Mutations in a nanobody against a Rugamonas Cache domain protein

The target is the Single Cache domain 2-containing protein from Rugamonas.

Target sequence: MATGRRSALRRLMLAAAALAPALPLSAAPATTADNGTAERTLALVRRAVAHLQQVGPQRAFADFSDPRGAFVDGTLYIAVNDAVSGVNLAHGLTPKVVGNSLLELQDSDGVFVIKKLIAVGNSPNHRGWIEYKWPHPLSHQWQRKRAYTERVGGVLVTSGYFP

Starting nanobody, numbered sequentially like the target: QVQLAESGGGLVQPGGSLRLSCSASGGTKRFLQVGWYRQAPGKQRELVASILILLSFVTNYADSVKGRFTISRDNVEKRVYLEMNNLKPEDTAVYYCNAIASGKDYWGQGTQVTVSS

The two are predicted to dock like this:
């Protein structure tokens, strides 16, 4: 954060920061600016995995579930699910789902999203990309989402973006 | 233990309207997602409309019913409705309520909707 702030503050927050706002936010495809990328998604999952390993599940899951915390970046967030039961253990946008098994939840195409994530976590590499439909946080419509998940012990650490 | 009950079915003329209701009894369940499905004789059960509840408020409709059917929820009475307008003979089917809770789903017994001229 400080390092990115160092460069971003000088970069993104130009000396004419008041002008920067000009970034305005063109209403047209603002959703494009917030949709994330594969590179940022992978980086976020890797940072979350490192954090989980460093501070343990209790602290890490609380940090991941803070909607204003360090693990939310536009439409990117961390979700953690039990790799067997599908119980959500952390969720960066909708913390109220914590404690619910999402095994039977279906996307708009009838895909069992969490079962699909579990299958990737149980694959030989214990990590990988999948696609499914998910509600976009700004448009509130089912949109194609690419998610990267990595199994760490008994849990799946997942983030995704809207291509 | 949880039981879903559908009501509001019946016989209606083409162009008419019906409102289906789905209610739950037999326990307290926090539903994640509720949907209406239908099955005509000799056909597979198909999704008509669904509403995601817990993660986000989002609806989904089969193409054949878009603009004619509306799914909605009354959280106070814990009911989910399907408003069906401009009904067509092709909408004739048994309509089922489906509810998904933590790790499990539930189905009602179904209610008949018949659209005949």
């Amino acid at each position: 954060m400080a390092t990115g702030r160092r460069s971003a503050l000088r970069r993104l927050m130009l000396a004419a920061a008041a002008l920067a706002p000009a970034l305005p936010l063109s209403a047209a495809p603002a959703t494009t600016a917030d949709n994330g990328t594969a590179e940022r998604t992978l980086a976020l999952v890797r940072r979350a995995v490192a954090h989980l390993q460093q501070v343990g599940p209790q602290r890490a899951f609380a940090d991941f579930s803070d909607p204003r915390g360090a693990f939310v970046d536009g439409t990117l967030y961390i979700a953690v699910n039990d790799a067997v039961s599908g119980v959500n253990l952390a969720h960066g946008l909708t913390p109220k789902v914590v404690g619910n098994s999402l095994l039977e939840l279906q996307d708009s195409d009838g895909v069992f999203v969490i079962k699909k994530l579990i299958a990737v976590g149980n694959s030989p590499n214990h990590r990988g990309w999948i696609e499914y439909k998910w509600p976009h946080p700004l448009s509130h419509q089912w949109q194609r989402k690419r998610a990267y998940t990595e199994r760490v012990g008994g849990v799946l650490v997942t983030s995704g973006y809207f291509p | 233990q949880v039981q879903l009950a559908e009501s509001g079915g019946g016989l209606v003329q083409p162009g008419g309207s019906l409102r289906l209701s789905c209610s739950a009894s037999g326990g307290t369940k926090r539903f994640l997602q509720v949907g209406w499905y239908r099955q005509a004789p000799g056909k597979q059960r198909e999704l008509v409309a669904s509403i995601l509840i817990l993660l986000s408020f989002v609806t989904n409709y089969a193409d054949s019913v878009k603009g004619r059917f509306t799914i909605s929820r009354d959280n106070v009475e814990k009911r989910v409705y399907l408003e069906m307008n401009n009904l067509k003979p092709e909408d004739t089917a048994v309509y089922y309520c489906n509810a998904i809770a933590s790790g499990k789903d539930y189905w009602g017994q179904g209610t008949q909707v018949t659209v005949s001229s």

Every structure here is modeled, and every binding outcome is a prediction computed from the model rather than a measurement.

Trial 1. F31I+Q33T+I53V+L55I gives a large predicted loss against the starting nanobody, which remains the template, the best design so far. In the template, binder Q33 hydrogen-bonds to the backbone of target Q106, while binder L55 packs against target V97 and W134 and bonds through its backbone to target T94. Binder F31 and I53 have no consistent contacts. The variant cannot be placed reliably on the target, so the cause is unresolved.

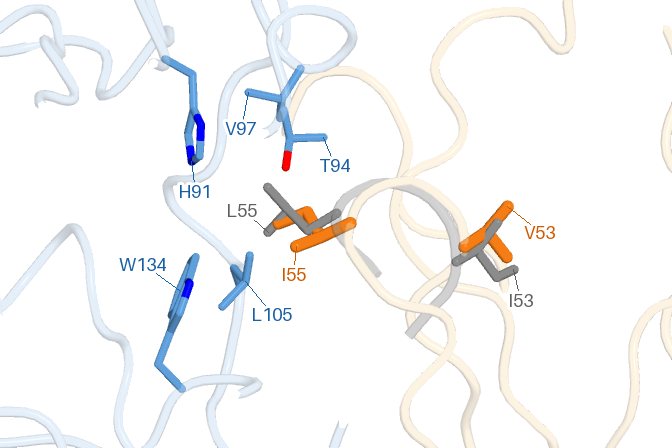
L55I and I53V near target T94, V97 and W134, with old side chains gray, new ones orange and target residues blue. Each close-up shows one of several predicted models, with close polar atoms joined by dashes; only those that persist from model to model count as bonds in the text.

Trial 2. L54A+S56Y+I100L ranks better and becomes the template. Binder S56 touches only target P135, whereas Y56 also reaches target P137 and H140, whose rings plausibly suit an aromatic partner. Binder A54 gives up the leucine's packing against target K96 and V97, and binder L100 loses the isoleucine's contact with target E104. The nanobody shifts, and its framework N60 gains hydrogen bonds to the backbone of target Q106 and D107. The tyrosine may contribute, but its effect is not isolated.

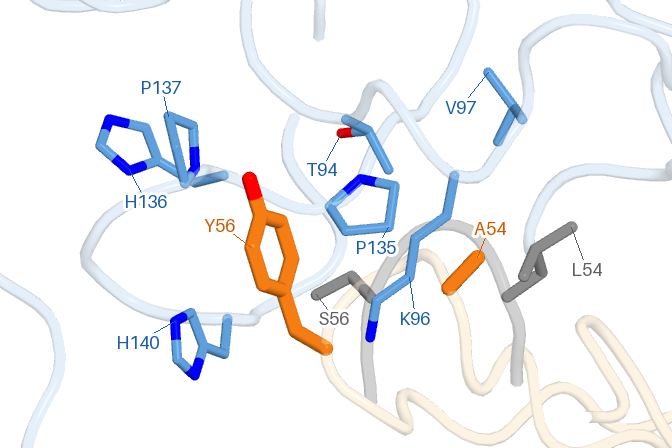
S56Y and L54A with target K96, V97, P135, P137 and H140.

Trial 3. With R30K+L52I+A54G+V58I, predicted affinity falls sharply. In the template, binder L52 rests on target L105 and W142, and binder V58 on target P135 and W142. Reshaping both side chains may spoil that fit, though no dependable model of the variant complex emerges. R30K also keeps a positive charge at a position close to target K96.

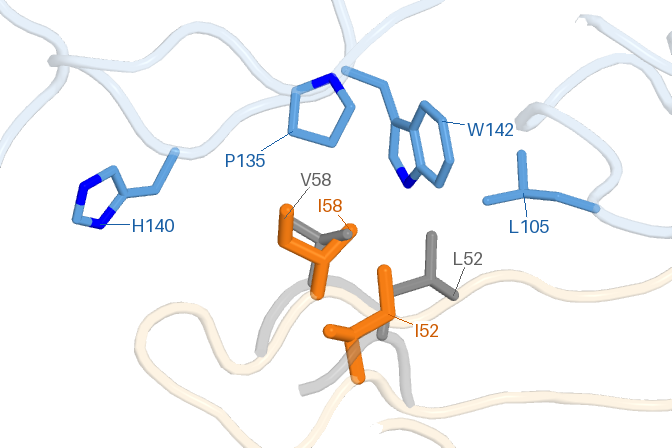
V58I and L52I overlaid on the template pose, beside target L105, P135 and W142.

Trial 4. T59V+A101W+G103D is predicted to destabilize the complex. Binder position 59 keeps its backbone hydrogen bond to target W142, and binder W101, despite its size, only grazes target N100, as alanine does. Binder D103 loses the glycine's backbone hydrogen bond to target N100, a possible source of the loss.

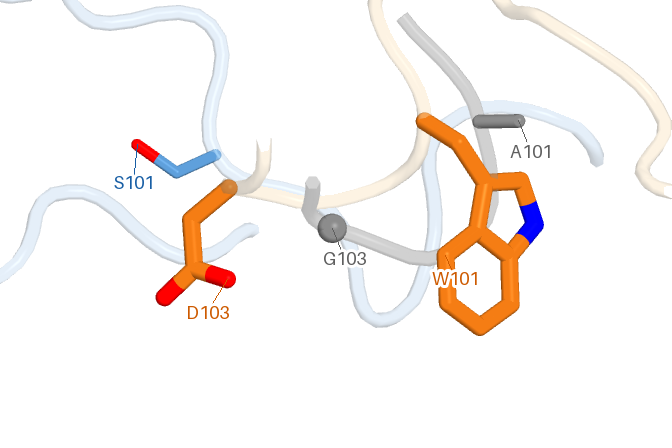
G103D and A101W near target S101, with the template overlaid on the new pose.

Trial 5. L32I+L55I+V58P+D105H yields a predicted gain and is carried forward. Binder H105 packs against target E104 and hydrogen-bonds to its backbone, replacing an aspartate that has no stable contact and may be repelled by the glutamate. Binder P58 retains the contacts with target P135 and W142 and may stiffen CDR2. Binder I32 trades target K96 for L102, and binder I55 stays on target W134 and P135. The pose shifts, restoring the starting bond between binder Q33 and target Q106. L55I, also present in trial 1, is evidently tolerated in this setting.

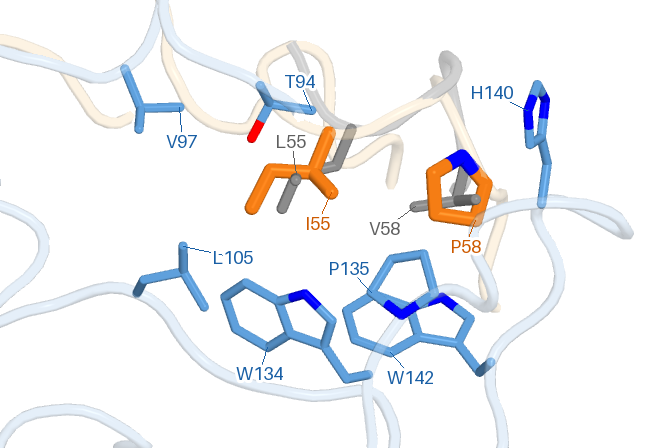
L55I and V58P with target T94, W134, P135 and W142.

Trial 6. Q33N+Y56N+P58V ranks worse. The shorter amide of binder N33 no longer bonds to the backbone of target Q106. Binder Y56 covers target T94, H136, P137 and H140, while N56 merely brushes the last of these. Valine at binder position 58 still packs against target P135 and W142, which suggests that the two asparagines are the costlier mutations.

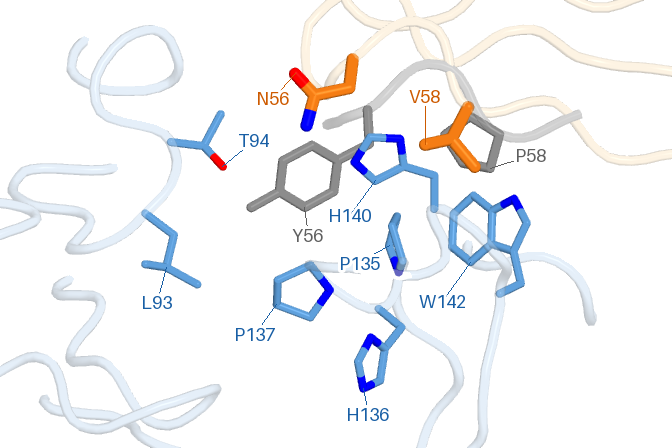
Y56N and P58V with target T94, P135, P137, H140 and W142.

Trial 7. Q33L+A54S+H105N is predicted to destabilize the complex strongly. Leucine cannot form the side-chain hydrogen bond that binder Q33 makes to target Q106, and asparagine lacks the ring that binder H105 lays against target E104. A54S adds a hydroxyl near the nonpolar target V97. These are only possible causes, since the variant's position on the target is uncertain.

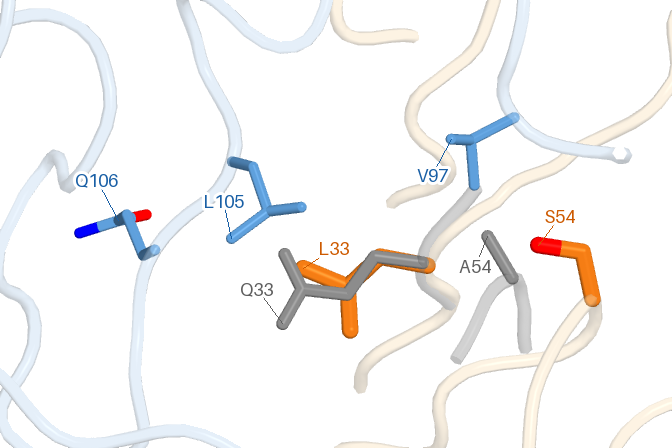
Q33L and A54S overlaid on the template pose, beside target V97, L105 and Q106.

Trial 8. R30E+I55R+Y56E brings a large predicted loss, with no reliable bound arrangement. Binder R30 has only a glancing contact with target K96, but binder I55 sits on target W134 and P135, next to the patch under binder Y56. Placing two charged side chains against this ring-rich surface probably costs both packing and hydration.

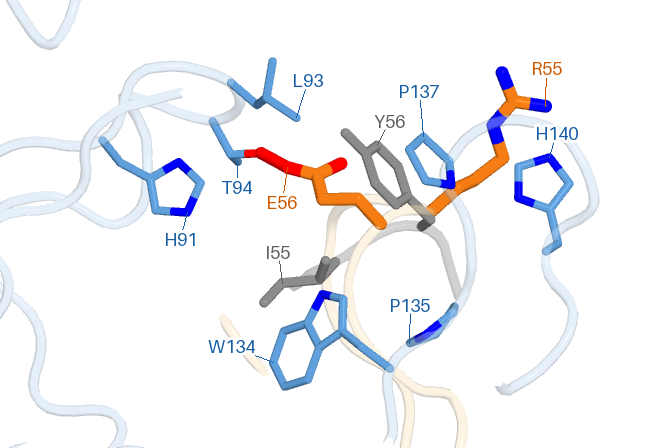
Y56E and I55R with target T94, W134, P135, P137 and H140.

Trial 9. Q33N+Y56G+P58V+S102N ranks far worse. Binder N33 again lacks the bond to target Q106, and binder G56 keeps only a faint contact with target H140. Binder position 102 makes no lasting contact as serine or asparagine. Trial 6 shares Q33N+P58V and loses less, so removing the side chain at 56 entirely may add to the cost, although S102N cannot be excluded.

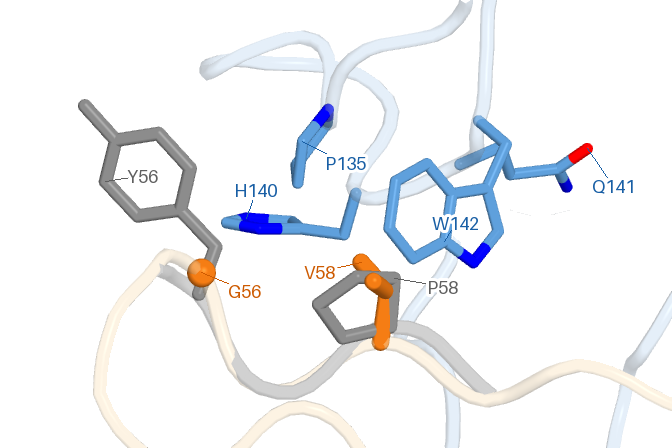
P58V and Y56G near target P135, H140 and W142, with the template overlaid on the new pose.

Trial 10. With K29D+R30D+G103N, predicted affinity rises, and the variant becomes the template. Where binder G103 only skims the surface, N103 packs against target N100, bonds to it through its own backbone, and hydrogen-bonds to the backbone of target S101. The backbones of binder D29 and F31 now bond to target K96. Turning two positive CDR1 charges negative may ease the approach to this lysine, although no salt bridge appears. The gain comes despite binder Q33 losing its bond and binder L52 leaving target P135 and W142.

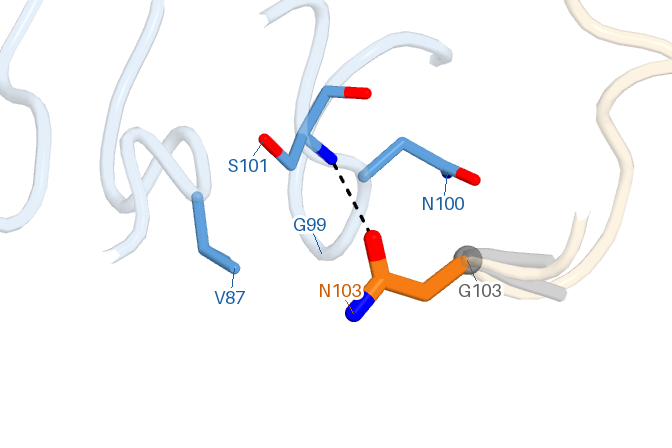
G103N near target V87, G99, N100 and S101, with the previous template overlaid on the new pose.

Trial 11. F31M+Y56W+P58S produces a large predicted loss. Binder M31 lacks the backbone bond to target K96. Binder S58 gives up the proline's packing against target W142 and instead bonds to the backbone of target H140. Binder W56 keeps the tyrosine's partners and adds target L93 and P135, so wider coverage either fails to offset the other mutations or carries a cost of its own.

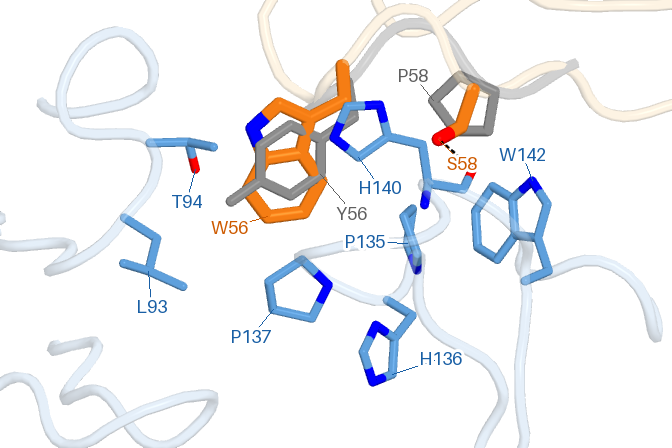
Y56W and P58S with target L93, P135, P137, H140 and W142.

Trial 12. For I32H+A101L+N103S, predicted affinity falls steeply. Binder S103 loses the asparagine's hydrogen bonds to target N100 and S101, and binder L101 finds no consistent partner. Target K96 loses both its packing with binder position 32 and its bonds to the CDR1 backbone. Binder Q33 and L52 recover earlier contacts, apparently without compensating.

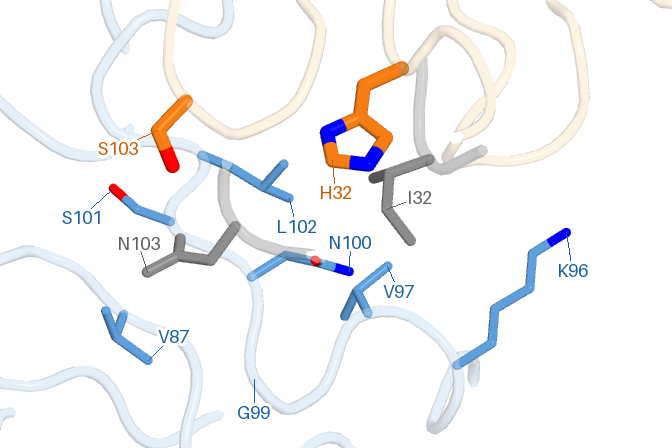
I32H and N103S with target K96, N100, S101 and L102.

Trial 13. I32L+Y56Q+N103Y ranks far worse and leaves no trustworthy pose to inspect. Y56Q removes the ring that lies against target P137 and H140, while N103Y puts a bulky ring where a compact amide meets target N100 and S101. Leucine at binder position 32 is accommodated in earlier templates, making it a less likely cause.

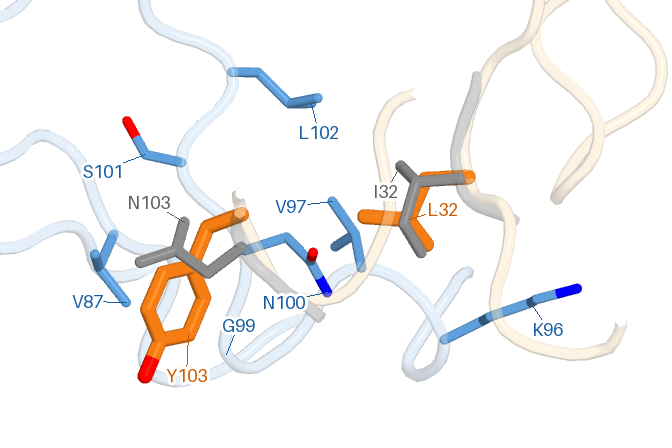
N103Y and I32L overlaid on the template pose, beside target K96, N100 and S101.

Trial 14. Y56G+P58V+N103G is predicted to destabilize the complex greatly. Binder G56 loses the tyrosine's packing against target T94, H136 and P137. Binder G103 keeps a backbone bond to target N100 but loses the packing there and the bond to target S101. Because binder V58 retains the proline's partners, the two deleted side chains are the likelier explanation.

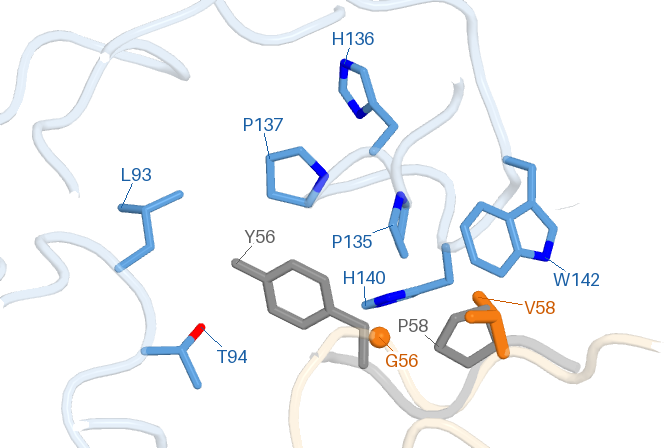
Y56G and P58V with target T94, P135, H136, P137 and W142.

Trial 15. D29E+I53A+Y56L gives a large predicted loss. D29E preserves the charge near target K96, and I53A trims a side chain that scarcely meets that lysine but may support the CDR2 loop. Leucine at binder position 56 is hydrophobic, yet lacks the tyrosine's flat ring and hydroxyl. The modeled placement is too uncertain to separate these effects.

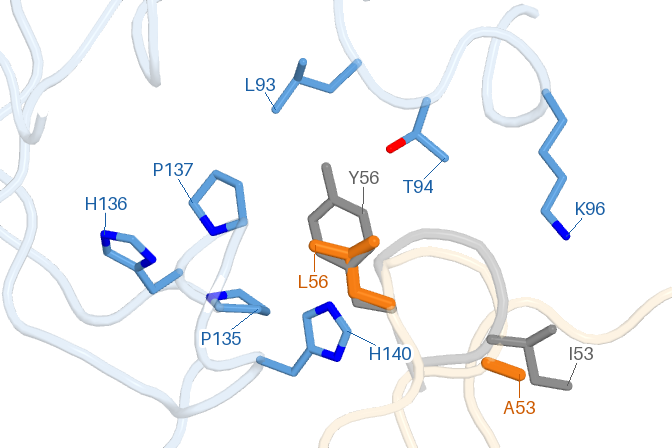
Y56L and I53A with target T94, K96, P137 and H140.

Trial 16. With Y56F+P58A+N103G, predicted affinity falls sharply. Binder F56 keeps most of the tyrosine's partners but not target H136, and binder A58 still meets target P135 and W142. Binder G103 loses the bonds to target N100 and S101, and CDR1 loses its bonds to target K96. The missing hydrogen bonds may matter most, so this trial does not establish a need for the tyrosine hydroxyl.

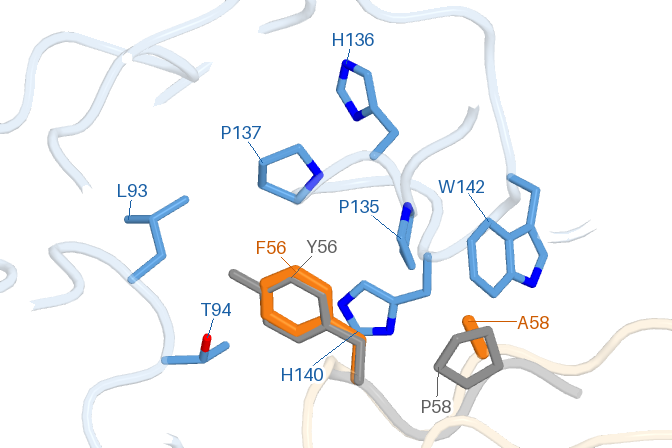
Y56F and P58A with target P135, H136, P137, H140 and W142.

Trial 17. T59A+L100F+N103A ranks far worse. In the template, binder T59 bonds to target W142 through its backbone, which alanine could in principle also do. N103A removes the amide beside target N100 and S101, and L100F may crowd the same loop, which the leucine touches only lightly. Without a credible pose for the variant, both ideas remain tentative.

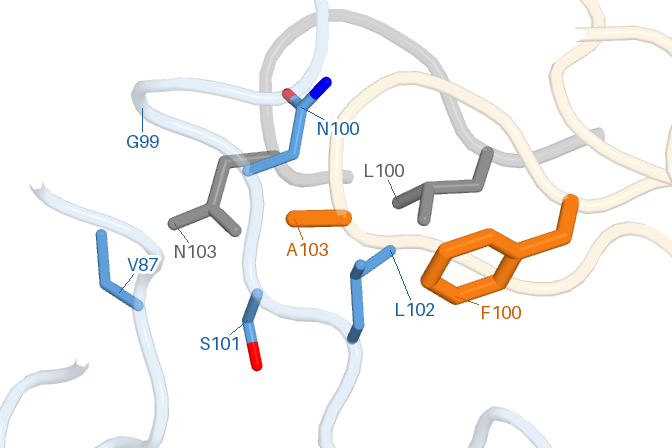
N103A and L100F with target G99, N100, S101 and L102.

Trial 18. L52Y+A54W+T59R results in a large predicted loss. Binder Y52 keeps target L105 and adds packing against target W142 and a bond to the backbone of target Q106. Binder W54 exchanges the alanine's contact with target K96 for a broad patch including target V97, L105 and W134, while binder R59 retains its backbone bond. Binder I55 loses target T94, and binder Y56 loses target H136. The added bulk may displace these neighbors, but the contacts do not explain so large a loss.

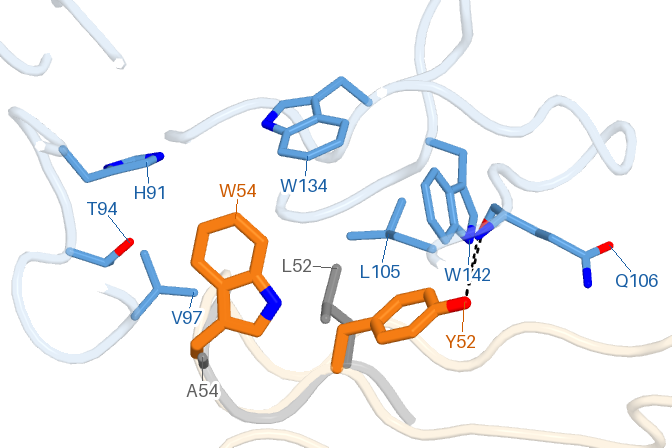
A54W and L52Y with target V97, L105, Q106, W134 and W142.

The best design overall comes from trial 10 and ranks far better than the start, with a confidently modeled interface. It carries K29D+R30D+L32I+L54A+L55I+S56Y+V58P+I100L+G103N+D105H, accumulated in trials 2, 5 and 10.

Final sequence: QVQLAESGGGLVQPGGSLRLSCSASGGTDDFIQVGWYRQAPGKQRELVASILIAIYFPTNYADSVKGRFTISRDNVEKRVYLEMNNLKPEDTAVYYCNALASNKHYWGQGTQVTVSS

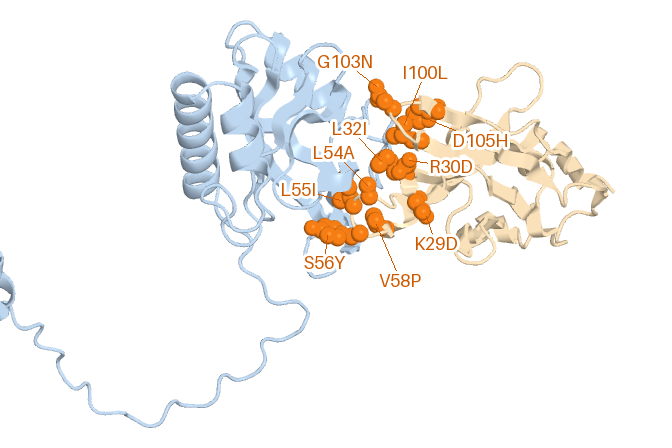
The final complex, with the target pale blue, the binder pale orange and side chains that differ from the start as orange spheres.

Because mutations always come in groups, preferences at single positions are inferences. The predictions favor a CDR2 that fits the target's ring-rich stretch from W134 to W142. This means an aliphatic residue at binder position 55 on target W134 and P135, tyrosine at 56 across target T94, H136, P137 and H140, and compact, nonpolar proline at 58 against target P135 and W142. Leucine at binder position 52 and alanine at 54 complete the packing.

Around this patch, the predictions favor hydrogen bonds involving backbone atoms. Binder N103 engages target N100 and S101, an acidic CDR1 with isoleucine at 32 meets target K96, and binder T59, N60 and K66 bond to target W142 and Q106 to S108. The predictions disfavor combinations that replace binder Y56 or N103, put charges at 55 and 56, or add large aromatics at 52 and 54, even when the new side chains touch more of the target.